# Mutations in a nanobody against Rickettsia ecotin

Target, ecotin from Rickettsia: MQNLLSLFIIFFCLNTYSNPMPLGLELNKTTNIDLTKKYKIINKEPNYWQGYNYYIEPNEKTISKALVICNDFNVIEAVILKINIV

Starting nanobody, numbered sequentially along the chain: QVQLVETGGGLVQAGGSLRLSCAASGSVSDILSYGWFRQAPGKEREFVATINTALDRTYYADSVKGRFTISRDNGKNMVYLQMHSLKPEDTAIYYCAAVKFGDSYRVESFDYWGQGTQVTVSS

Backbone model:
Amino acid sequence: MQNLLSLFIIFFCLNTYSNPMPLGLELNKTTNIDLTKKYKIINKEPNYWQGYNYYIEPNEKTISKALVICNDFNVIEAVILKINIV
Amino acid sequence: QVQLVETGGGLVQAGGSLRLSCAASGSVSDILSYGWFRQAPGKEREFVATINTALDRTYYADSVKGRFTISRDNGKNMVYLQMHSLKPEDTAIYYCAAVKFGDSYRVESFDYWGQGTQVTVSS
Repeated sequence: MQNLLSLFIIFFCLNTYSNPMPLGLELNKTTNIDLTKKYKIINKEPNYWQGYNYYIEPNEKTISKALVICNDFNVIEAVILKINIV
Repeated sequence: QVQLVETGGGLVQAGGSLRLSCAASGSVSDILSYGWFRQAPGKEREFVATINTALDRTYYADSVKGRFTISRDNGKNMVYLQMHSLKPEDTAIYYCAAVKFGDSYRVESFDYWGQGTQVTVSS
């Protein structure tokens, strides 16, 4: 039987010139308001950045889980995706 | 199935140092976060330190910041807690914990737990 392999794909922006847009979510620009309009929130919990972590339903076949990390201004700073390769 | 086994606990004098180790085995390649938690007698289990393996970031409880360091060895599935400047109030059972997809400091967010190792700091 094949074992399912998984990878984490990390999107994090250090306030550079170009912002990544994983799942159509522009880092350092998209807020939790826009996030909740585009995606179903499975879970929400406080993080160490005095903001919130949002676990969303990614609506993509190859992405099994998605975590969106917001800062204390509710702006997305990072996105972590779990990808099932096989 | 994830198994976590802590070692390195013991008795140490105040001001001393101790290093805890956590060996992770089983389905460990997809663990997003590891953590150290502790429980003193009569108290609830509390956050000590966590590490997010994807962001390569560490977080610490205020009570241990500057004194404790969480780290891991990617090639050996080992997680460590280096403790310096130990105080009697650090006396507790220390637990290693893991979660496959989570980035949190809360006890209820971790799915896998070790049996714990006792740390006793004498004055």

All structures and mutation outcomes here were computed predictions, and none was measured.

## 1. K100->D/G102->L

The CDR3 mutations K100->D/G102->L were predicted to bind better than the start, and this variant became the incumbent. K100 had only grazed target F8, whereas D100 formed salt bridges with target K65 and K82. L102 packed against target Y55, which glycine had scarcely reached. Charge matching and added nonpolar surface were both plausible contributors, but neither was isolated.

Elsewhere, binder R57 gained a salt bridge to target E77 and binder Y59 met target W49. Binder D30 lost its salt bridge to target K82, and binder S104 and S109 lost their hydrogen bonds to target E45.

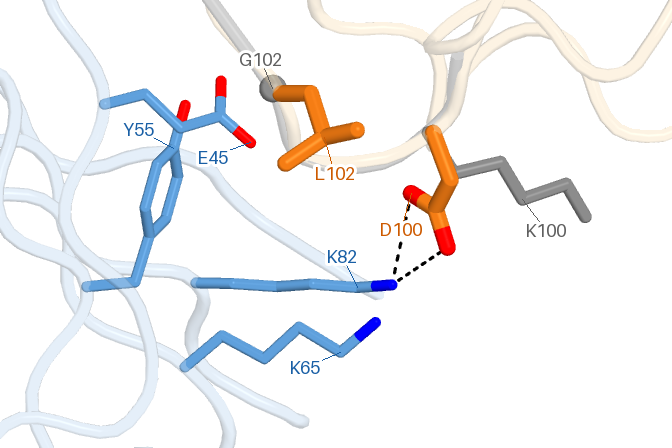
K100->D/G102->L, with old side chains in gray, new ones in orange, and target E45, Y55, K65 and K82 in blue. Only one of the repeated predictions is pictured each time, with dashes for its possible hydrogen bonds; the description keeps to bonds found in a majority of the models.

## 2. V28->I

V28->I in CDR1 was computed to be roughly neutral, so the incumbent stayed. Neither side chain made lasting contact with the target, which probably left the extra methyl group little to do. Nearby, binder D30 came to rest against target K82 without evident benefit.

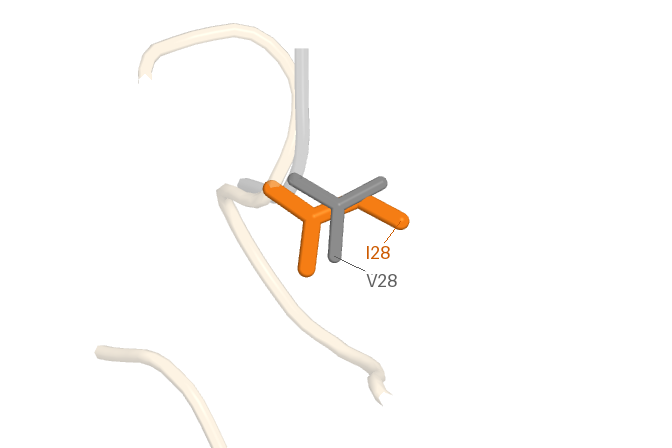
V28->I, with no target residue close enough to be drawn.

## 3. L55->D/D103->P

The variant L55->D/D103->P was predicted to bind far worse and could not be placed reliably on the target. In the incumbent, L55 in CDR2 lay against target F12 and I80, a nonpolar patch ill suited to a carboxylate. D103 in CDR3 made backbone hydrogen bonds to target N53 and Y55 and a further hydrogen bond to N53. Proline lacks an amide hydrogen and restricts the backbone, so either mutation could have caused the loss.

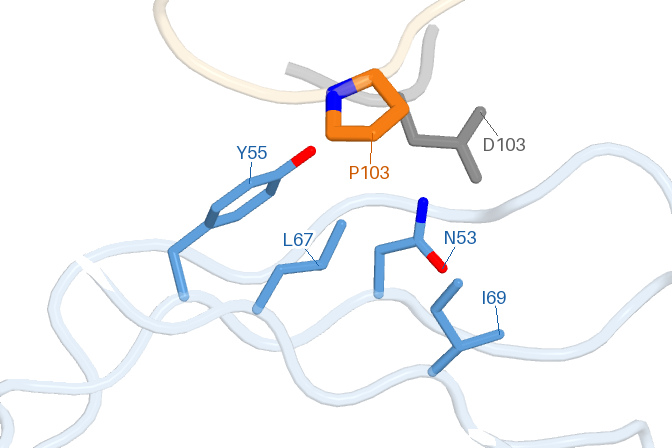
D103->P laid onto the incumbent's pose, beside target N53, Y55, L67 and I69.

## 4. Y59->M

Y59->M in CDR2 was computed to be favorable and was carried forward. Methionine packed against target Y48 and W49 just as tyrosine had, and binder D30 regained its salt bridge with target K82. The flexible thioether may have fitted these aromatic rings more comfortably than a rigid phenol, although the unchanged partners left the cause uncertain.

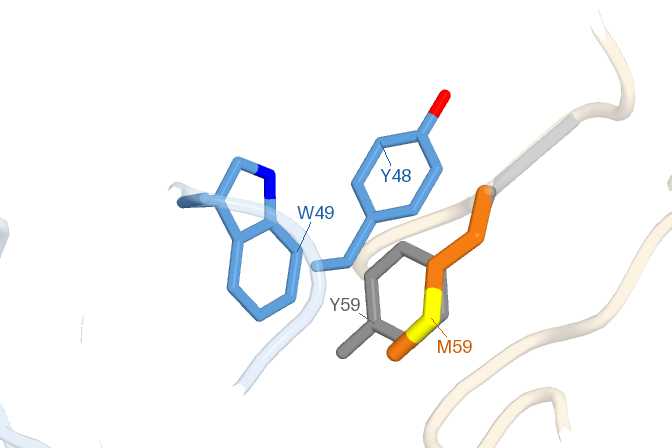
Y59->M beside target Y48 and W49.

## 5. I31->L/N52->D

Combining I31->L in CDR1 with N52->D in CDR2 was computed to be highly unfavorable, and no dependable complex emerged. I31 had only brushed target F8, and N52 target I80, so lost contacts did not explain the size of the effect. Altered loop shape or a charge near a nonpolar surface might have been responsible.

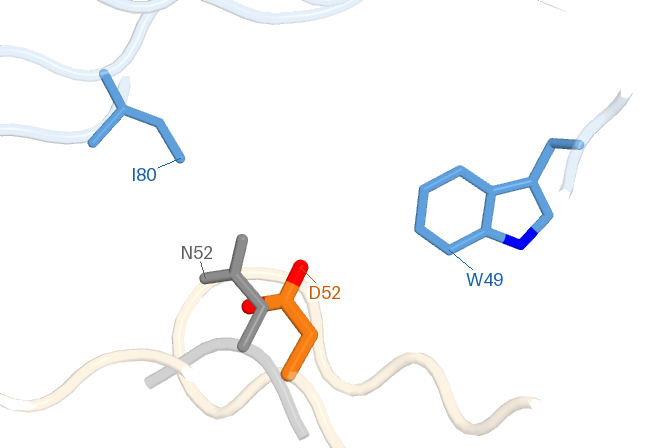
N52->D near target W49 and I80.

## 6. Y105->Q

With Y105->Q in CDR3, the nanobody was predicted to bind much worse. Tyrosine had rested against target Y48, while glutamine found no stable partner. The salt bridge from binder R57 to target E77 also disappeared, as did hydrogen bonds from binder framework K65 to target Y48 and from binder D103 to target N53. The aromatic ring therefore seemed to steady the interface beyond its own contact.

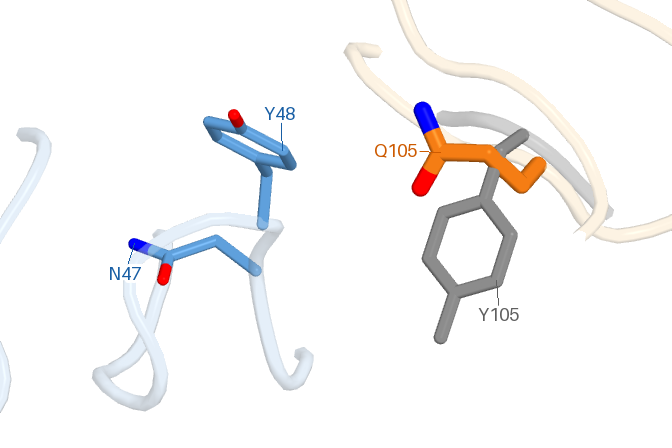
Y105->Q beside target N47 and Y48.

## 7. A54->T

A54->T in CDR2 was predicted to bind worse and was dropped. Alanine had nestled among target F8, I10 and I80, but threonine kept only a marginal contact with I80. Binder D103 also lost a hydrogen bond to target N53. A branched, partly polar side chain was probably a poor fit for a hydrophobic space that suited a methyl group.

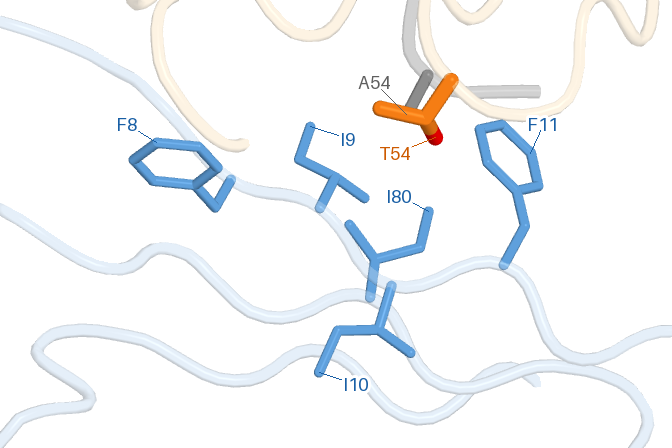
A54->T with target F8, I9, I10, F11 and I80.

## 8. D100->I/F101->L

The CDR3 pair D100->I/F101->L was computed to be strongly unfavorable, leaving the binding mode unresolved. Isoleucine could not replace the salt bridges from D100 to target K65 and K82. F101 had occupied a broad site formed by target F8, Y55, K65, A66, L67, I80 and K82, which the smaller leucine would probably fill less well. The two costs could not be separated.

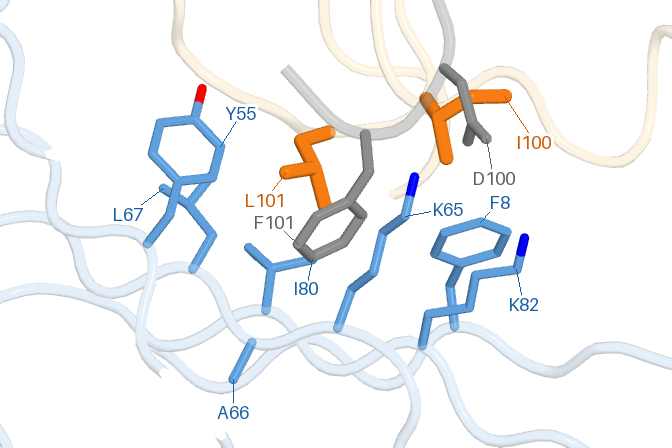
D100->I/F101->L among target F8, Y55, K65, A66, L67, I80 and K82.

## 9. L102->Y/D103->T

Far worse binding was predicted for L102->Y/D103->T, also in CDR3, and the variant had no trustworthy placement. L102 had leaned on target Y55 while D103 hydrogen bonded to target N53 and Y55. A bulkier ring might have crowded this stretch, or the branched threonine might have disturbed its hydrogen bonding geometry.

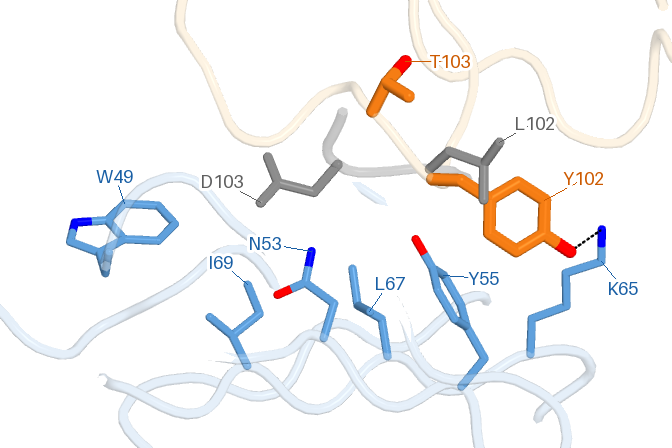
L102->Y/D103->T near target W49, N53, Y55, K65, L67 and I69.

## 10. D103->L/R106->I

D103->L/R106->I made two charged CDR3 residues hydrophobic and was computed to be very unfavorable. No convincing complex was obtained. In the incumbent, R106 formed a salt bridge with target E45 and a hydrogen bond to the backbone of target P46, while D103 bonded to target N53 and Y55. Aliphatic side chains can supply neither charge nor hydrogen bonds, a likely cost at either position.

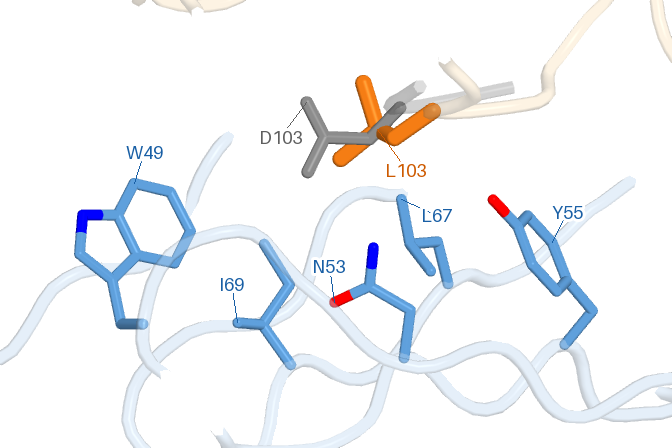
D103->L near target W49, N53, Y55, L67 and I69.

## 11. N52->L

On its own, N52->L in CDR2 was predicted to bind far worse, with no well-defined position on the target. Asparagine had made only glancing contact with target I80, too little to explain the result. Its polar amide may have helped organize CDR2 in a way that the similarly sized leucine could not.

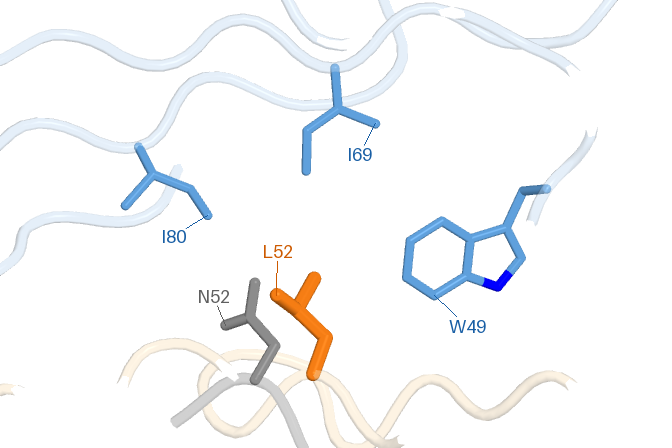
N52->L with target W49, I69 and I80.

## 12. I31->P

The CDR1 mutation I31->P was predicted to bind better, giving a new incumbent. Proline, like isoleucine, only skimmed target F8, and the differences appeared elsewhere. Binder S29 settled against target S6 and binder L55 against target F12, while binder D30 lost its hydrogen bond to target S6 and its salt bridge with target K82. Proline's restricted backbone may have favored a loop shape that suited the surrounding packing.

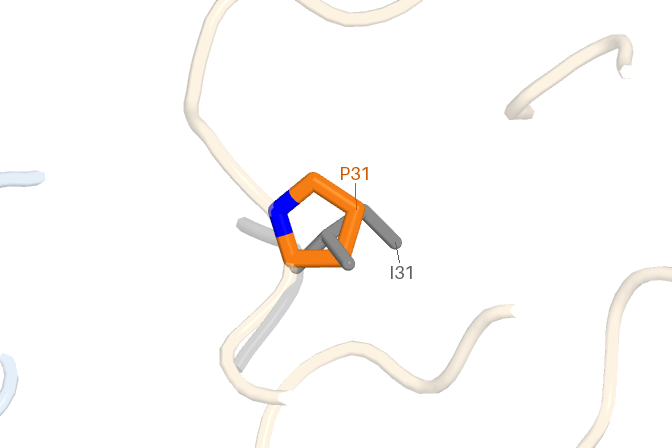
I31->P, with no target residue near enough to be shown.

## 13. A54->L/R57->S

In CDR2, A54->L/R57->S was computed to be highly unfavorable and yielded no reliable arrangement of the chains. Leucine may have overfilled the space that alanine occupied against target F8, I10 and I80. Serine, short and uncharged, was unlikely to replace R57's packing against target W49 and could not form its salt bridge with target E77. Either mutation might have sufficed.

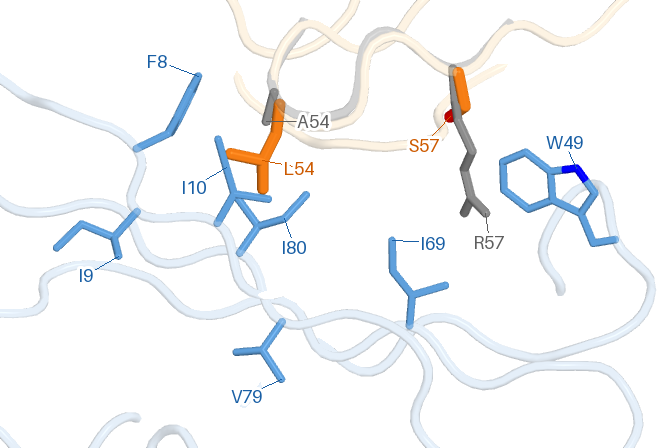
A54->L/R57->S laid onto the incumbent's pose, with target residues including F8, I10, W49 and I80.

## 14. L32->F

The variant carrying L32->F in CDR1 was predicted to bind much worse, and its placement became uncertain. Leucine had fitted against target F8 and I80. Because phenylalanine is also hydrophobic, the loss suggested a problem of size or shape, with the rigid ring unable to use the same space.

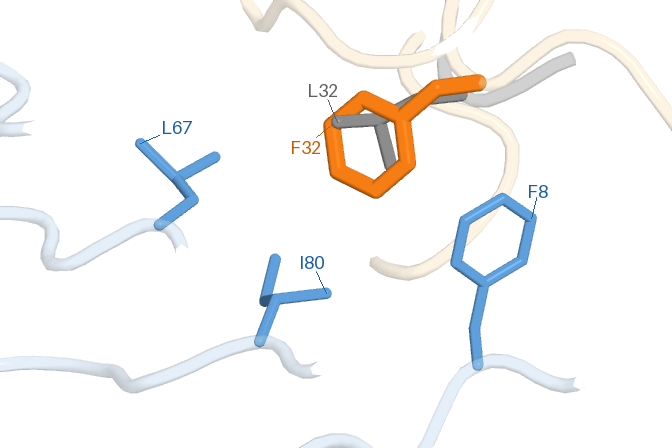
L32->F beside target F8, L67 and I80.

## 15. P31->L/F101->D

A strongly unfavorable effect was computed for P31->L/F101->D, which gave no credible complex. The CDR1 mutation removed the proline that had helped despite hardly reaching target F8. The CDR3 mutation put a charge where a phenyl ring had lain among target F8, Y55, L67, I80 and their neighbors. Burying aspartate there would probably be costly even with target K65 and K82 nearby, though its share was not isolated.

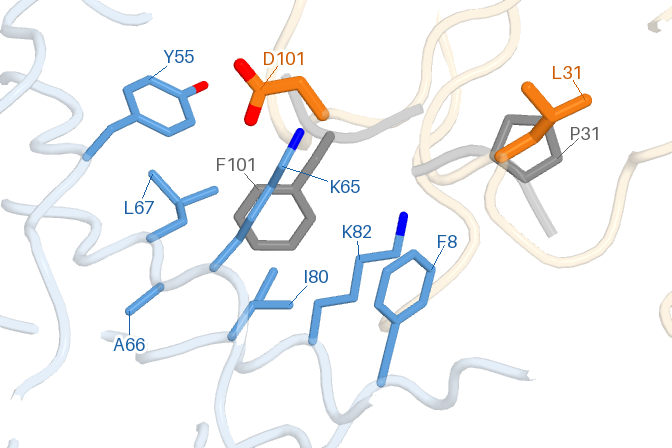
P31->L/F101->D laid onto the incumbent's pose, with target F8, Y55, K65, A66, L67, I80 and K82.

## 16. L32->V

L32->V in CDR1 was predicted to bind far worse. Leucine's packing against target F8 and I80 gave way to a faint contact with target I9. Binder S29, A54 and L55 lost their respective contacts with target S6, F8 and F12, although L55 picked up target A78. Valine was apparently too short for the site, and the disturbance spread into CDR2.

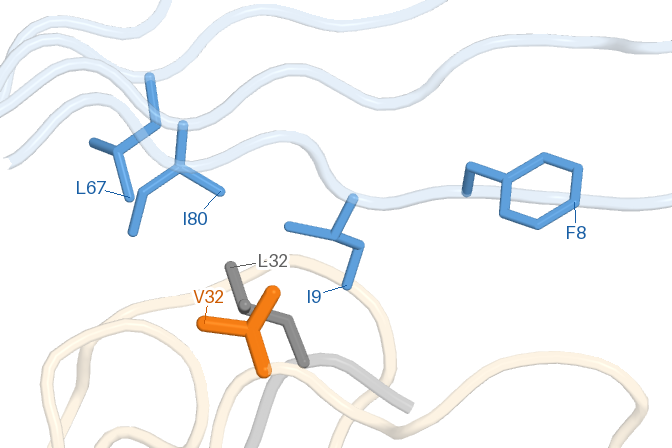
L32->V with target F8, I9, L67 and I80.

## 17. N52->L/M59->Y

Together, the CDR2 mutations N52->L/M59->Y were computed to be very unfavorable, and the nanobody shifted on the target. L52 lay against target W49, whereas asparagine had grazed target I80. The restored Y59 kept methionine's partners, target Y48 and W49, and binder T50 also met Y48.

In CDR1, S29 moved from target S6 to F8, and L32 left target F8 and I80 for L67. Earlier single mutations had favored N52 over leucine and M59 over tyrosine, so both changes probably contributed.

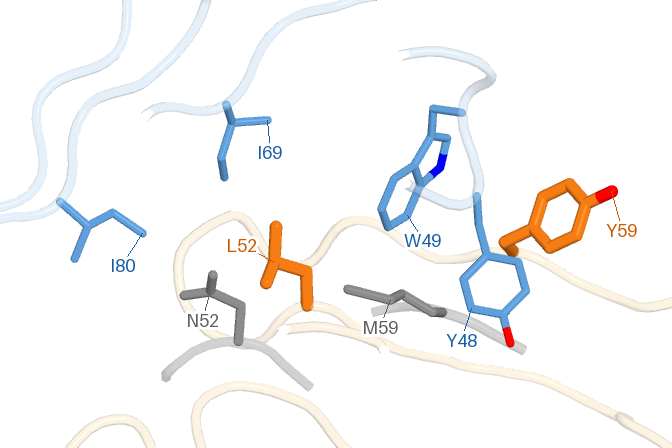
N52->L/M59->Y near target Y48, W49, I69 and I80.

## 18. N52->G

Much worse binding was predicted for N52->G in CDR2, with no settled binding mode. The light contact with target I80 again offered little explanation. Since glycine and leucine both fared badly, asparagine more likely had a specific structural role in the loop.

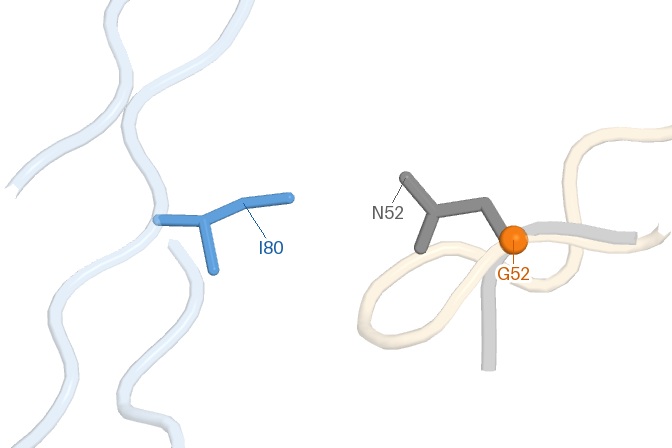
N52->G laid onto the incumbent's pose, beside target I80.

## 19. L32->N

L32->N in CDR1 was computed to be highly unfavorable and left the complex poorly defined. Asparagine is close to leucine in size, but it would present a polar amide to target F8 and I80. Taken with phenylalanine and valine, it suggested that this site needed both leucine's shape and its hydrophobicity.

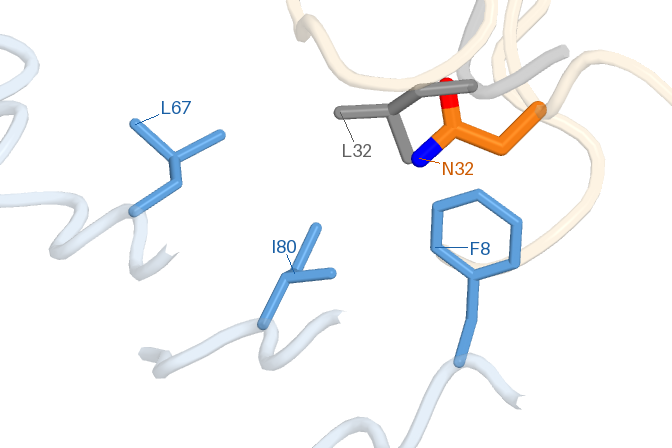
L32->N beside target F8, L67 and I80.

## The final design and what the target favored

Variant 12 was the best design overall. It carried I31->P/Y59->M/K100->D/G102->L and was predicted to bind far better than the start, with a confidently modelled interface.

Final sequence: QVQLVETGGGLVQAGGSLRLSCAASGSVSDPLSYGWFRQAPGKEREFVATINTALDRTMYADSVKGRFTISRDNGKNMVYLQMHSLKPEDTAIYYCAAVDFLDSYRVESFDYWGQGTQVTVSS

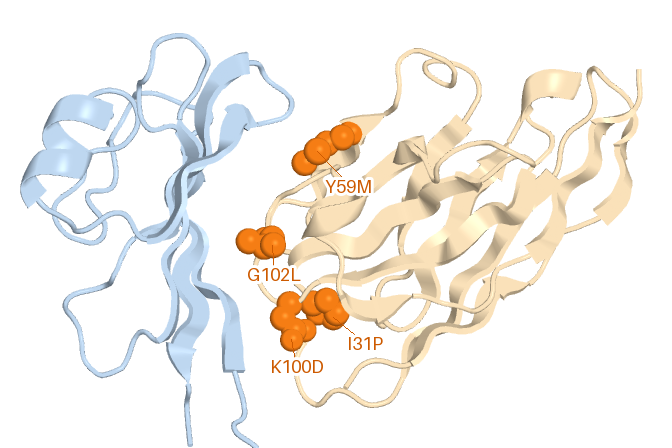
The whole final complex, with the target in pale blue, the binder in pale orange and the side chains that differ from the start as orange spheres.

The predictions favored closely fitted nonpolar side chains over the target's strands around F8 and I80. On the binder, this meant an aromatic F101, leucine at 32, a small A54 and a hydrophobic L55, though F101 and L55 were changed only in pairs. At the target's Y48 and W49 loop, they favored a flexible M59 and an aromatic Y105, supported by binder framework residues F47, Y60 and K65.

The favored polar contacts joined binder R57 to target E77 and binder D103 to target N53 and Y55. Binder D100 and L102 helped as a pair, although only L102's packing against target Y55 remained among the final design's main contacts. Binder P31 and N52 were preferred despite minimal contact, possibly for loop shape.

The predictions argued against resizing binder L32 or making it polar, enlarging A54, replacing N52 or removing the ring at 105. Less directly, they also disfavored replacing D103 or putting charges at the hydrophobic positions 55 and 101.